Interviewer: The target is a type III secretion system chaperone from Aquibium: MSNAHHLFSILAEAAGDRSLSLGRDGQASIPIGRDLTVHVTQVDDRALELSVRIPQLDRPDRAAMIEILEVNAAASPREAGSLALDGHEVIYRERWIAGDMRPDVAGRRYDALMALARRWRGGGAADLLERARRRREADARPPAWSEEPPLDEDGEPVNAEPVMIRI

The starting nanobody, numbered sequentially, is: EVQLVESGGGLVQAGGSLRLFCAASGFTVDGANIAWLRQAPGKRREWVALISDEYPPLYADSVKDRFTISRDNAKNTVSLQMNSLKPEDTAIYFCARNLQGSLRLWGQGTQVTVSS

Folding the sequences together gives this model.
């Protein structure tokens, strides 16, 4: 029995279902209610990777990618996980290492993962996408020194739009 | 086994240049998302550059116009050309596959030291 299979038994206890097991391919899926699934992948003989999809962030555009990079870079070293891409899907994931995961620690880490996943799916994704929208708008605007075009006698802007001059 | 190995770091005078390399094994860099990150002593890790198929290369504001990320599919490497280096660029530099490497950088990285 590998350390990763023992570690999975600790995870199964934390999830409240001792009947869960890793497949022969080193993978498992743990459904949580209707809307959430924890995916588990064995990464080596001592480690599991737990992940949850954040479908609102799928196929991120350039601005969303920058916001994801900013979130991950700002993450505390104490945070267990980070955002990542799996193909064109965005996931939140963390790594569990054998020896680090006593049953009481594992229970708290599992509960924290659930809470974090729900926060991402509930409002965190929307906040990130709003920041991405603002970034797209800022990138599309002309340079600040040109953003207030002259006004005519009626208070209407005089059109100067296609030539954006930046120094 | 999937592996990324950083090299090319060293000591350089301010205003100088260095080229870092990220050698991949166990997957091809062609079509992969590869990022450079860095961490200076006592500071938070920060992203530096990203190369991908979906976007033009992305750069952090602090390195834009000075650094260039590129890939060499024949050598299965990604490189970071660093010009006009400043003391503030002093850090250990890490490459990571995709976004998944920002908290999963397990290697030693490569030290870049820029002296004034």

Designer: Every structure and binding change here is a computed prediction, not a laboratory measurement.

Interviewer: The first mutant carries Y55S, Q100H and R104N. Tyr55 lies against target residues Pro60 to Arg62 and Met65, Gln100 hydrogen-bonds to target Arg93, and Arg104 sits near that same positive charge. Is predicted binding preserved, improved or reduced?

Designer: Greatly reduced, with no reliable pose. Serine probably cannot cover the ring's footprint in this arrangement, though any of the substitutions could be responsible. The starting design remains the template.

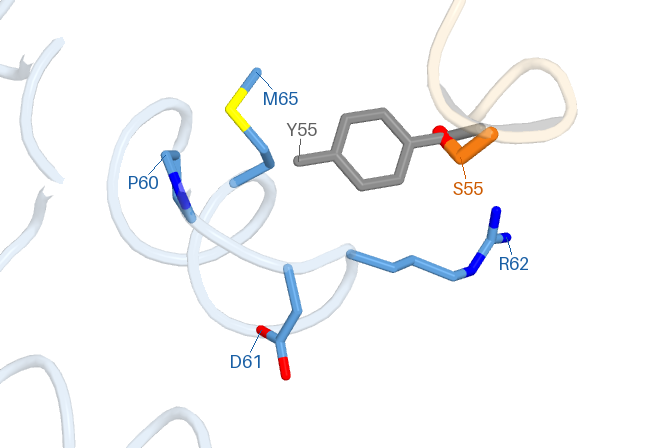
Y55S overlaid on the earlier pose by target Pro60, Asp61, Arg62 and Met65, with old side chains gray, new ones orange and target residues blue. These views use one predicted model apiece and draw its polar contacts as dashes; the discussion ignores those that don't recur across predictions.

Interviewer: Take G101L and L103F, in CDR3. Gly101 has no stable contact, and Leu103 rests on target Gly81. Stronger or weaker in the model?

Designer: Stronger, and this becomes the template. The pose shifts. Leu101 nestles against target Met65, Ile68, Leu69 and Leu85, its backbone bonding to Asn72, while Phe103 covers target Leu69, Asn72 and Ala73. Together they probably bury a largely hydrophobic patch.

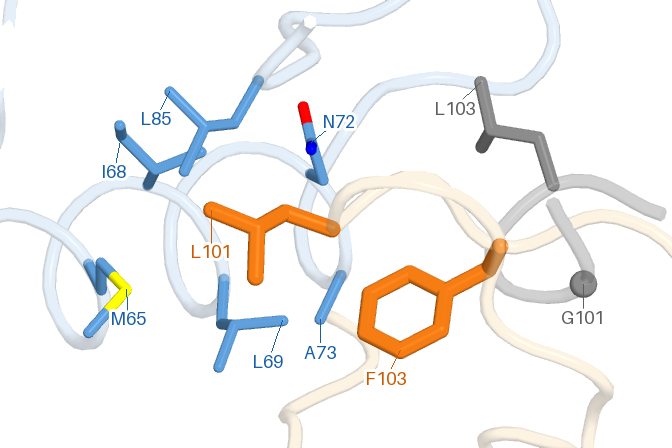
G101L and L103F by target Met65, Ile68, Leu69, Asn72, Ala73 and Leu85, with the old binder overlaid on the new pose.

Interviewer: Now Q100L and S102A. Gln100 hydrogen-bonds to target Leu85, Asp86 and Arg93, and Ser102 to target Ser82, Leu83 and Arg93. Is this mutant predicted to outperform the template?

Designer: No, it underperforms. Leu100 keeps the backbone bond and packing with target Leu85, but both side chains lose their hydrogen bonds. Leucine may retain glutamine's bulk without its polar compensation, although neither substitution is isolated here.

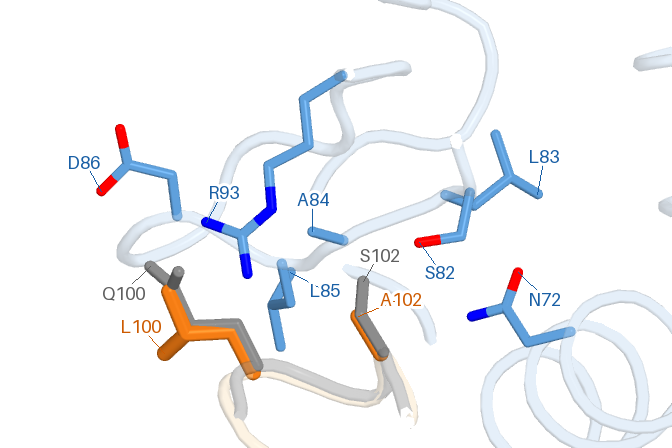
Q100L and S102A near target Ser82, Leu83, Leu85, Asp86 and Arg93.

Interviewer: Consider L99V, L101G and S102T. Leu99's backbone bonds to target Arg93, Leu101 occupies the hydrophobic patch, and Ser102 bonds to the neighbouring strands. Which way does computed binding move?

Designer: Sharply downward. Gly101 keeps only the backbone bond to target Asn72, Val99 merely grazes Arg93, and Thr102 bonds to Arg93 alone. Emptying the patch without replacement contacts is a plausible contributor.

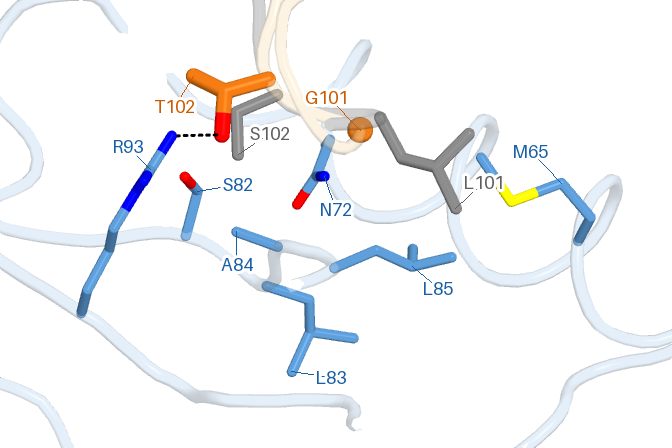
L101G and S102T near target Met65, Asn72, Ser82, Leu85 and Arg93.

Interviewer: L101P, S102W and F103Y replace the serine bonded to target Ser82 and both residues packed on target Leu69. Is the mutant a weaker or stronger predicted partner?

Designer: Apparently neither, so the template stays. Pro101 and Trp102 contribute little contact, but the pose shifts. Tyr103 bonds to target Glu49 and leans on Arg95, and the binder's Trp47 bonds to target Glu70. These gains may offset the losses.

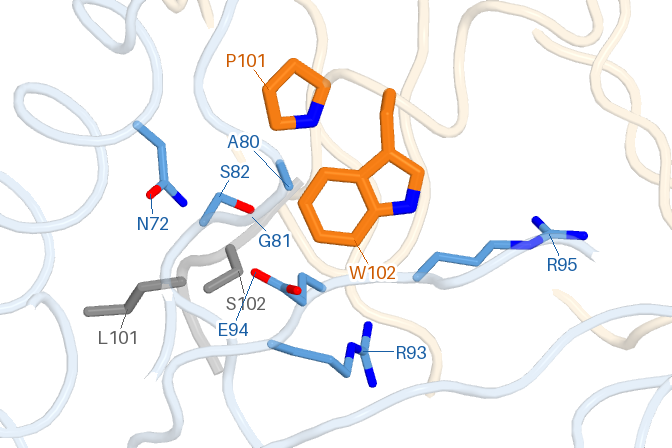
S102W and L101P near target Asn72, Ser82, Arg93 and Arg95, with the old binder overlaid on the new pose.

Interviewer: Next come L58I, S102P and R104Y. Leu58 touches target Arg62, and Ser102 has its strand bonds. Arg104 pairs with target Glu49 but lies near Arg93 and Arg95. How would you characterise the modelled binding?

Designer: Essentially unchanged, and nothing carries forward. In a shifted pose, Ile58 reaches target Ile66 as well as Arg62, while Pro102 and Tyr104 make no lasting contact. Added packing and reduced repulsion may balance the lost bonds.

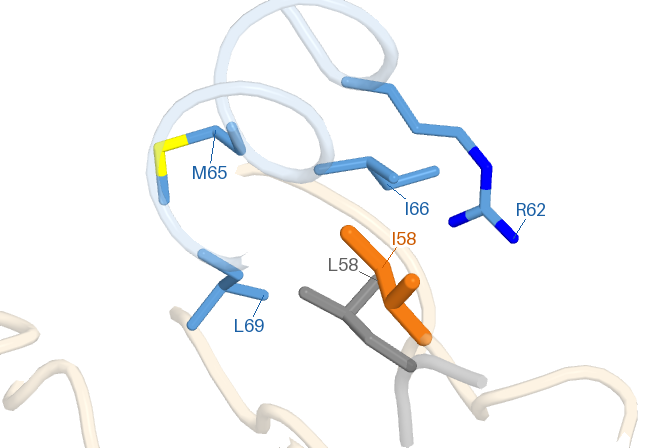
L58I beside target Arg62, Met65, Ile66 and Leu69.

Interviewer: Leu50, in CDR2, rests on target Leu69. Does L50F preserve, improve or reduce predicted binding?

Designer: It reduces it. Phe50 still touches Leu69, but the pose moves, breaking the bonds from binder Arg45 to target Ala73 and binder Gln100 to target Asp86. The ring seems too bulky here.

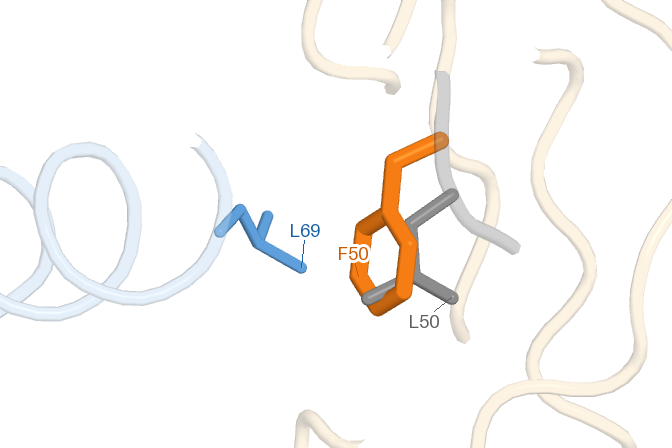
L50F beside target Leu69.

Interviewer: Q100G removes the side chain that packs on target Leu85 and bonds to Asp86 and Arg93. Is modelled binding stronger or weaker?

Designer: Stronger, making this the template. Gly100 keeps just the backbone bond to target Leu85, and the binder's Ser102 loses bonds too, so the contacts don't explain the gain. Perhaps glycine lets the loop settle with less strain.

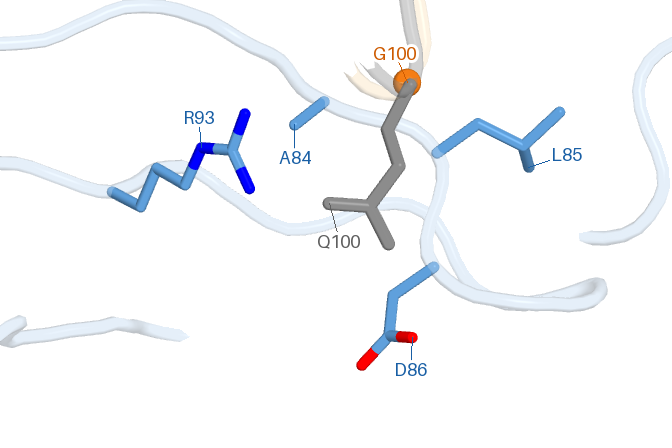
Q100G near target Ala84, Leu85, Asp86 and Arg93.

Interviewer: What about Y55I, P56D and R104E? Tyr55 now packs only on target Met65, Pro56 has no stable contact, and Arg104 lies near target Arg93 and Arg95. Would you expect this mutant to beat the template?

Designer: Yes, it is predicted to, and all three are kept. Ile55 grazes target Met65, Asp56 grazes Arg62, and Glu104 makes no lasting contact. The binder's Ser102 regains its bond to target Ser82. Relief of repulsion near the target's arginines is a plausible shared effect.

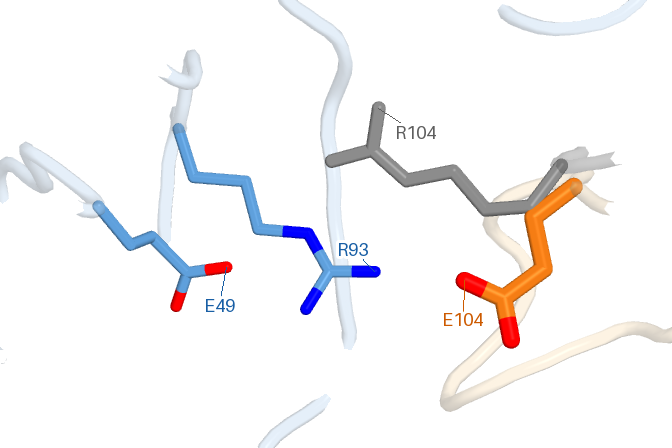
R104E near target Glu49 and Arg93.

Interviewer: Then A32N, N33D and L99D. The two CDR1 residues have no stable contact, and Leu99 only brushes target Arg93. What direction does predicted binding take?

Designer: Upward, giving a new template. Asp99 forms a salt bridge and a backbone hydrogen bond with target Arg93, while Asn32 and Asp33 still hold no contact. Charge pairing is the likeliest explanation, though it is not isolated.

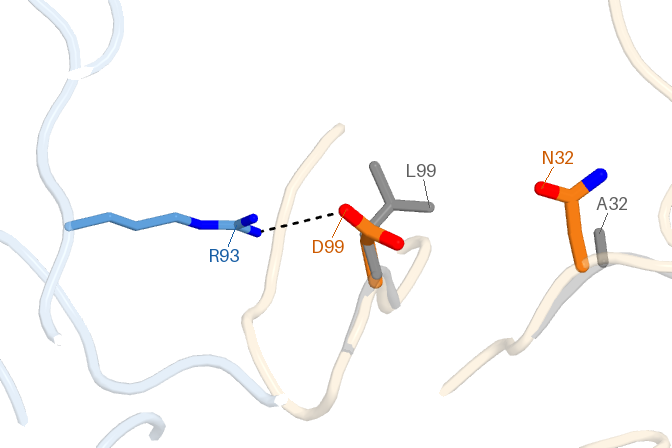
L99D and A32N, shown with target Arg93.

Interviewer: S102A alone removes the hydroxyl bonded to target Ser82. Does that make a weaker or stronger partner in the model?

Designer: Neither, it appears, and serine stays. Ala102 only skims target Ser82 and its neighbours, while the binder's Trp47 gains packing on target Glu70. The hydrogen bond looks dispensable in this template.

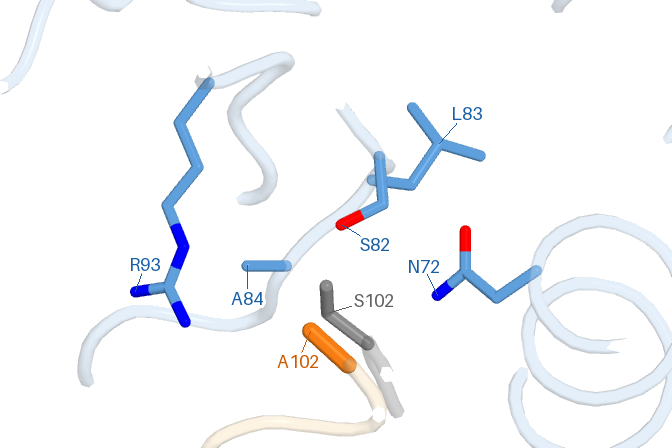
S102A near target Asn72, Ser82, Leu83, Ala84 and Arg93.

Interviewer: Take G100Q, L101P and S102G. Gly100 bonds to target Leu85's backbone, Leu101 fills the patch, and Ser102 bonds to target Ser82. What is the computed outcome?

Designer: Severely impaired binding, with no dependable pose. Proline at 101 was tolerated alongside Trp102 and Tyr103, so here it may lack compensating contacts. Restoring glutamine also undoes an earlier gain.

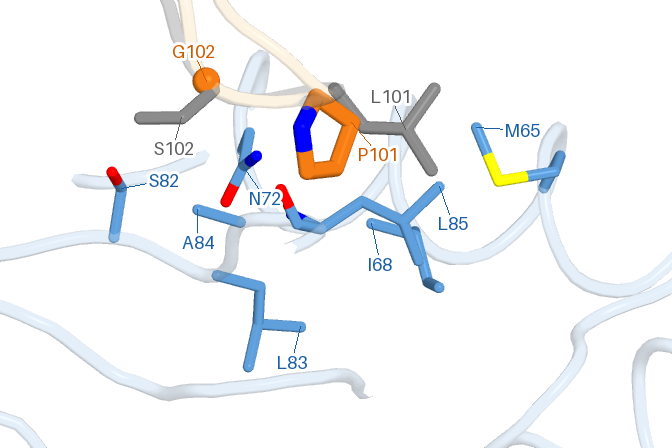
L101P and S102G near target Met65, Ile68, Asn72, Ser82 and Leu85.

Interviewer: Leu58 packs on target Arg62 and Ile66, and Ser102 still bonds to target Ser82. With L58R and S102N, is predicted binding preserved, improved or reduced?

Designer: Much reduced, and no pose can be trusted. Arginine would put a positive charge beside target Arg62, which probably repels it, but Asn102 may contribute too.

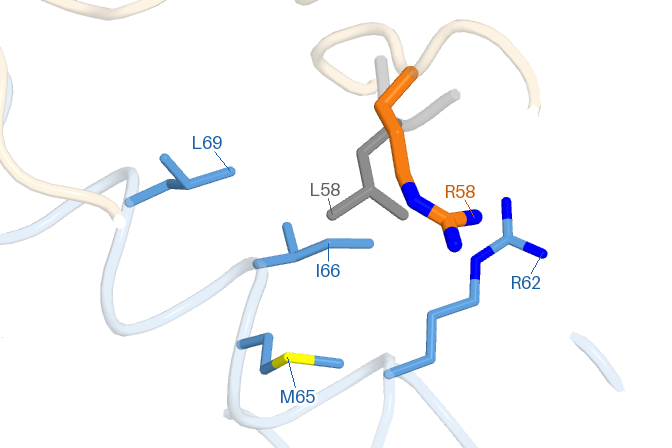
L58R by target Arg62, Met65, Ile66 and Leu69.

Interviewer: Now P57N and N98F. Pro57's backbone bonds to target Arg62, and Asn98 just brushes target Leu69. Stronger or weaker, by prediction?

Designer: Weaker. Phe98 packs on target Leu69, but the binder's Trp47 loses that contact. Asn57 lets go of target Arg62, and the salt bridge from binder Asp61 to target Arg135 disappears. The ring may displace existing packing, and proline may have helped shape CDR2.

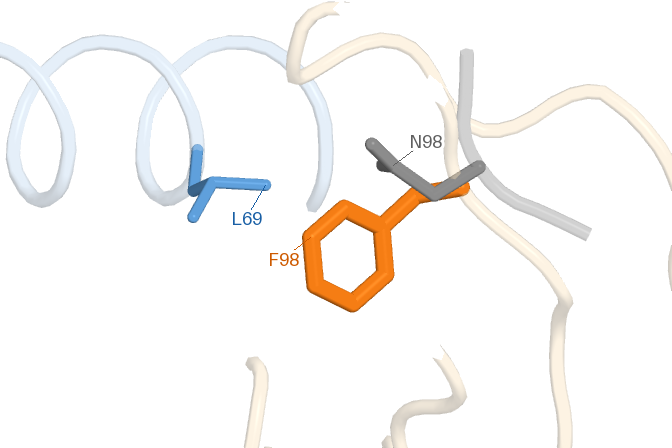
N98F beside target Leu69.

Interviewer: G100M, L101I and S102G alter the stretch that bonds to target Leu85, fills the patch and reaches target Ser82. Does the mutant outperform the template in the model?

Designer: No, it falls far short. Ile101 keeps leucine's contacts and adds target Ala84. However, Met100 packs on target Leu85 without the backbone bond, Gly102 only grazes the surface, and binder Asp99 loses its backbone bond to target Arg93. The loop probably sits less well against the strands.

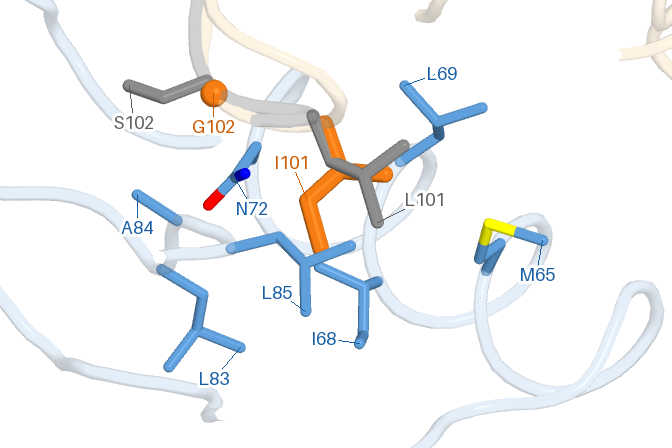
L101I and S102G near target Met65, Ile68, Leu69, Asn72, Ala84 and Leu85.

Interviewer: Which design comes out best overall?

Designer: The template carrying A32N, N33D, Y55I, P56D, L99D, Q100G, G101L, L103F and R104E. It has a confidently modelled interface and is predicted to bind far better than the start.

Its sequence is: EVQLVESGGGLVQAGGSLRLFCAASGFTVDGNDIAWLRQAPGKRREWVALISDEIDPLYADSVKDRFTISRDNAKNTVSLQMNSLKPEDTAIYFCARNDGLSFELWGQGTQVTVSS

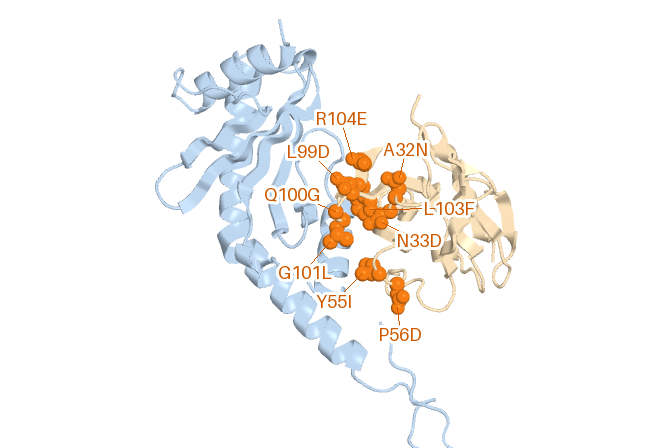
The whole final complex, with the target pale blue, the binder pale orange and side chains differing from the start as orange spheres.

Interviewer: What does this target want from a binder?

Designer: The predictions favor hydrophobic cover over the target's helical face from Met65 to Ala73, plus nearby Leu85. Binder Leu101 and Phe103 supply it, supported by Trp47, Leu50 and Leu58. Framework Arg44 and Arg45 bond to the backbone of target Ala74 and Ala73.

They also favor acidic partners for the target's arginines, with binder Asp99 meeting Arg93 and Asp61 meeting Arg135. Glycine suits binder position 100, where the backbone bonds to target Leu85, and serine or alanine serves at 102.

Avoid a bulky ring at binder position 50. Less certainly, since these changes came in combinations, avoid a ring at 98, positive charges near target Arg62 or Arg93, and giving up the packing at 101 without replacing it.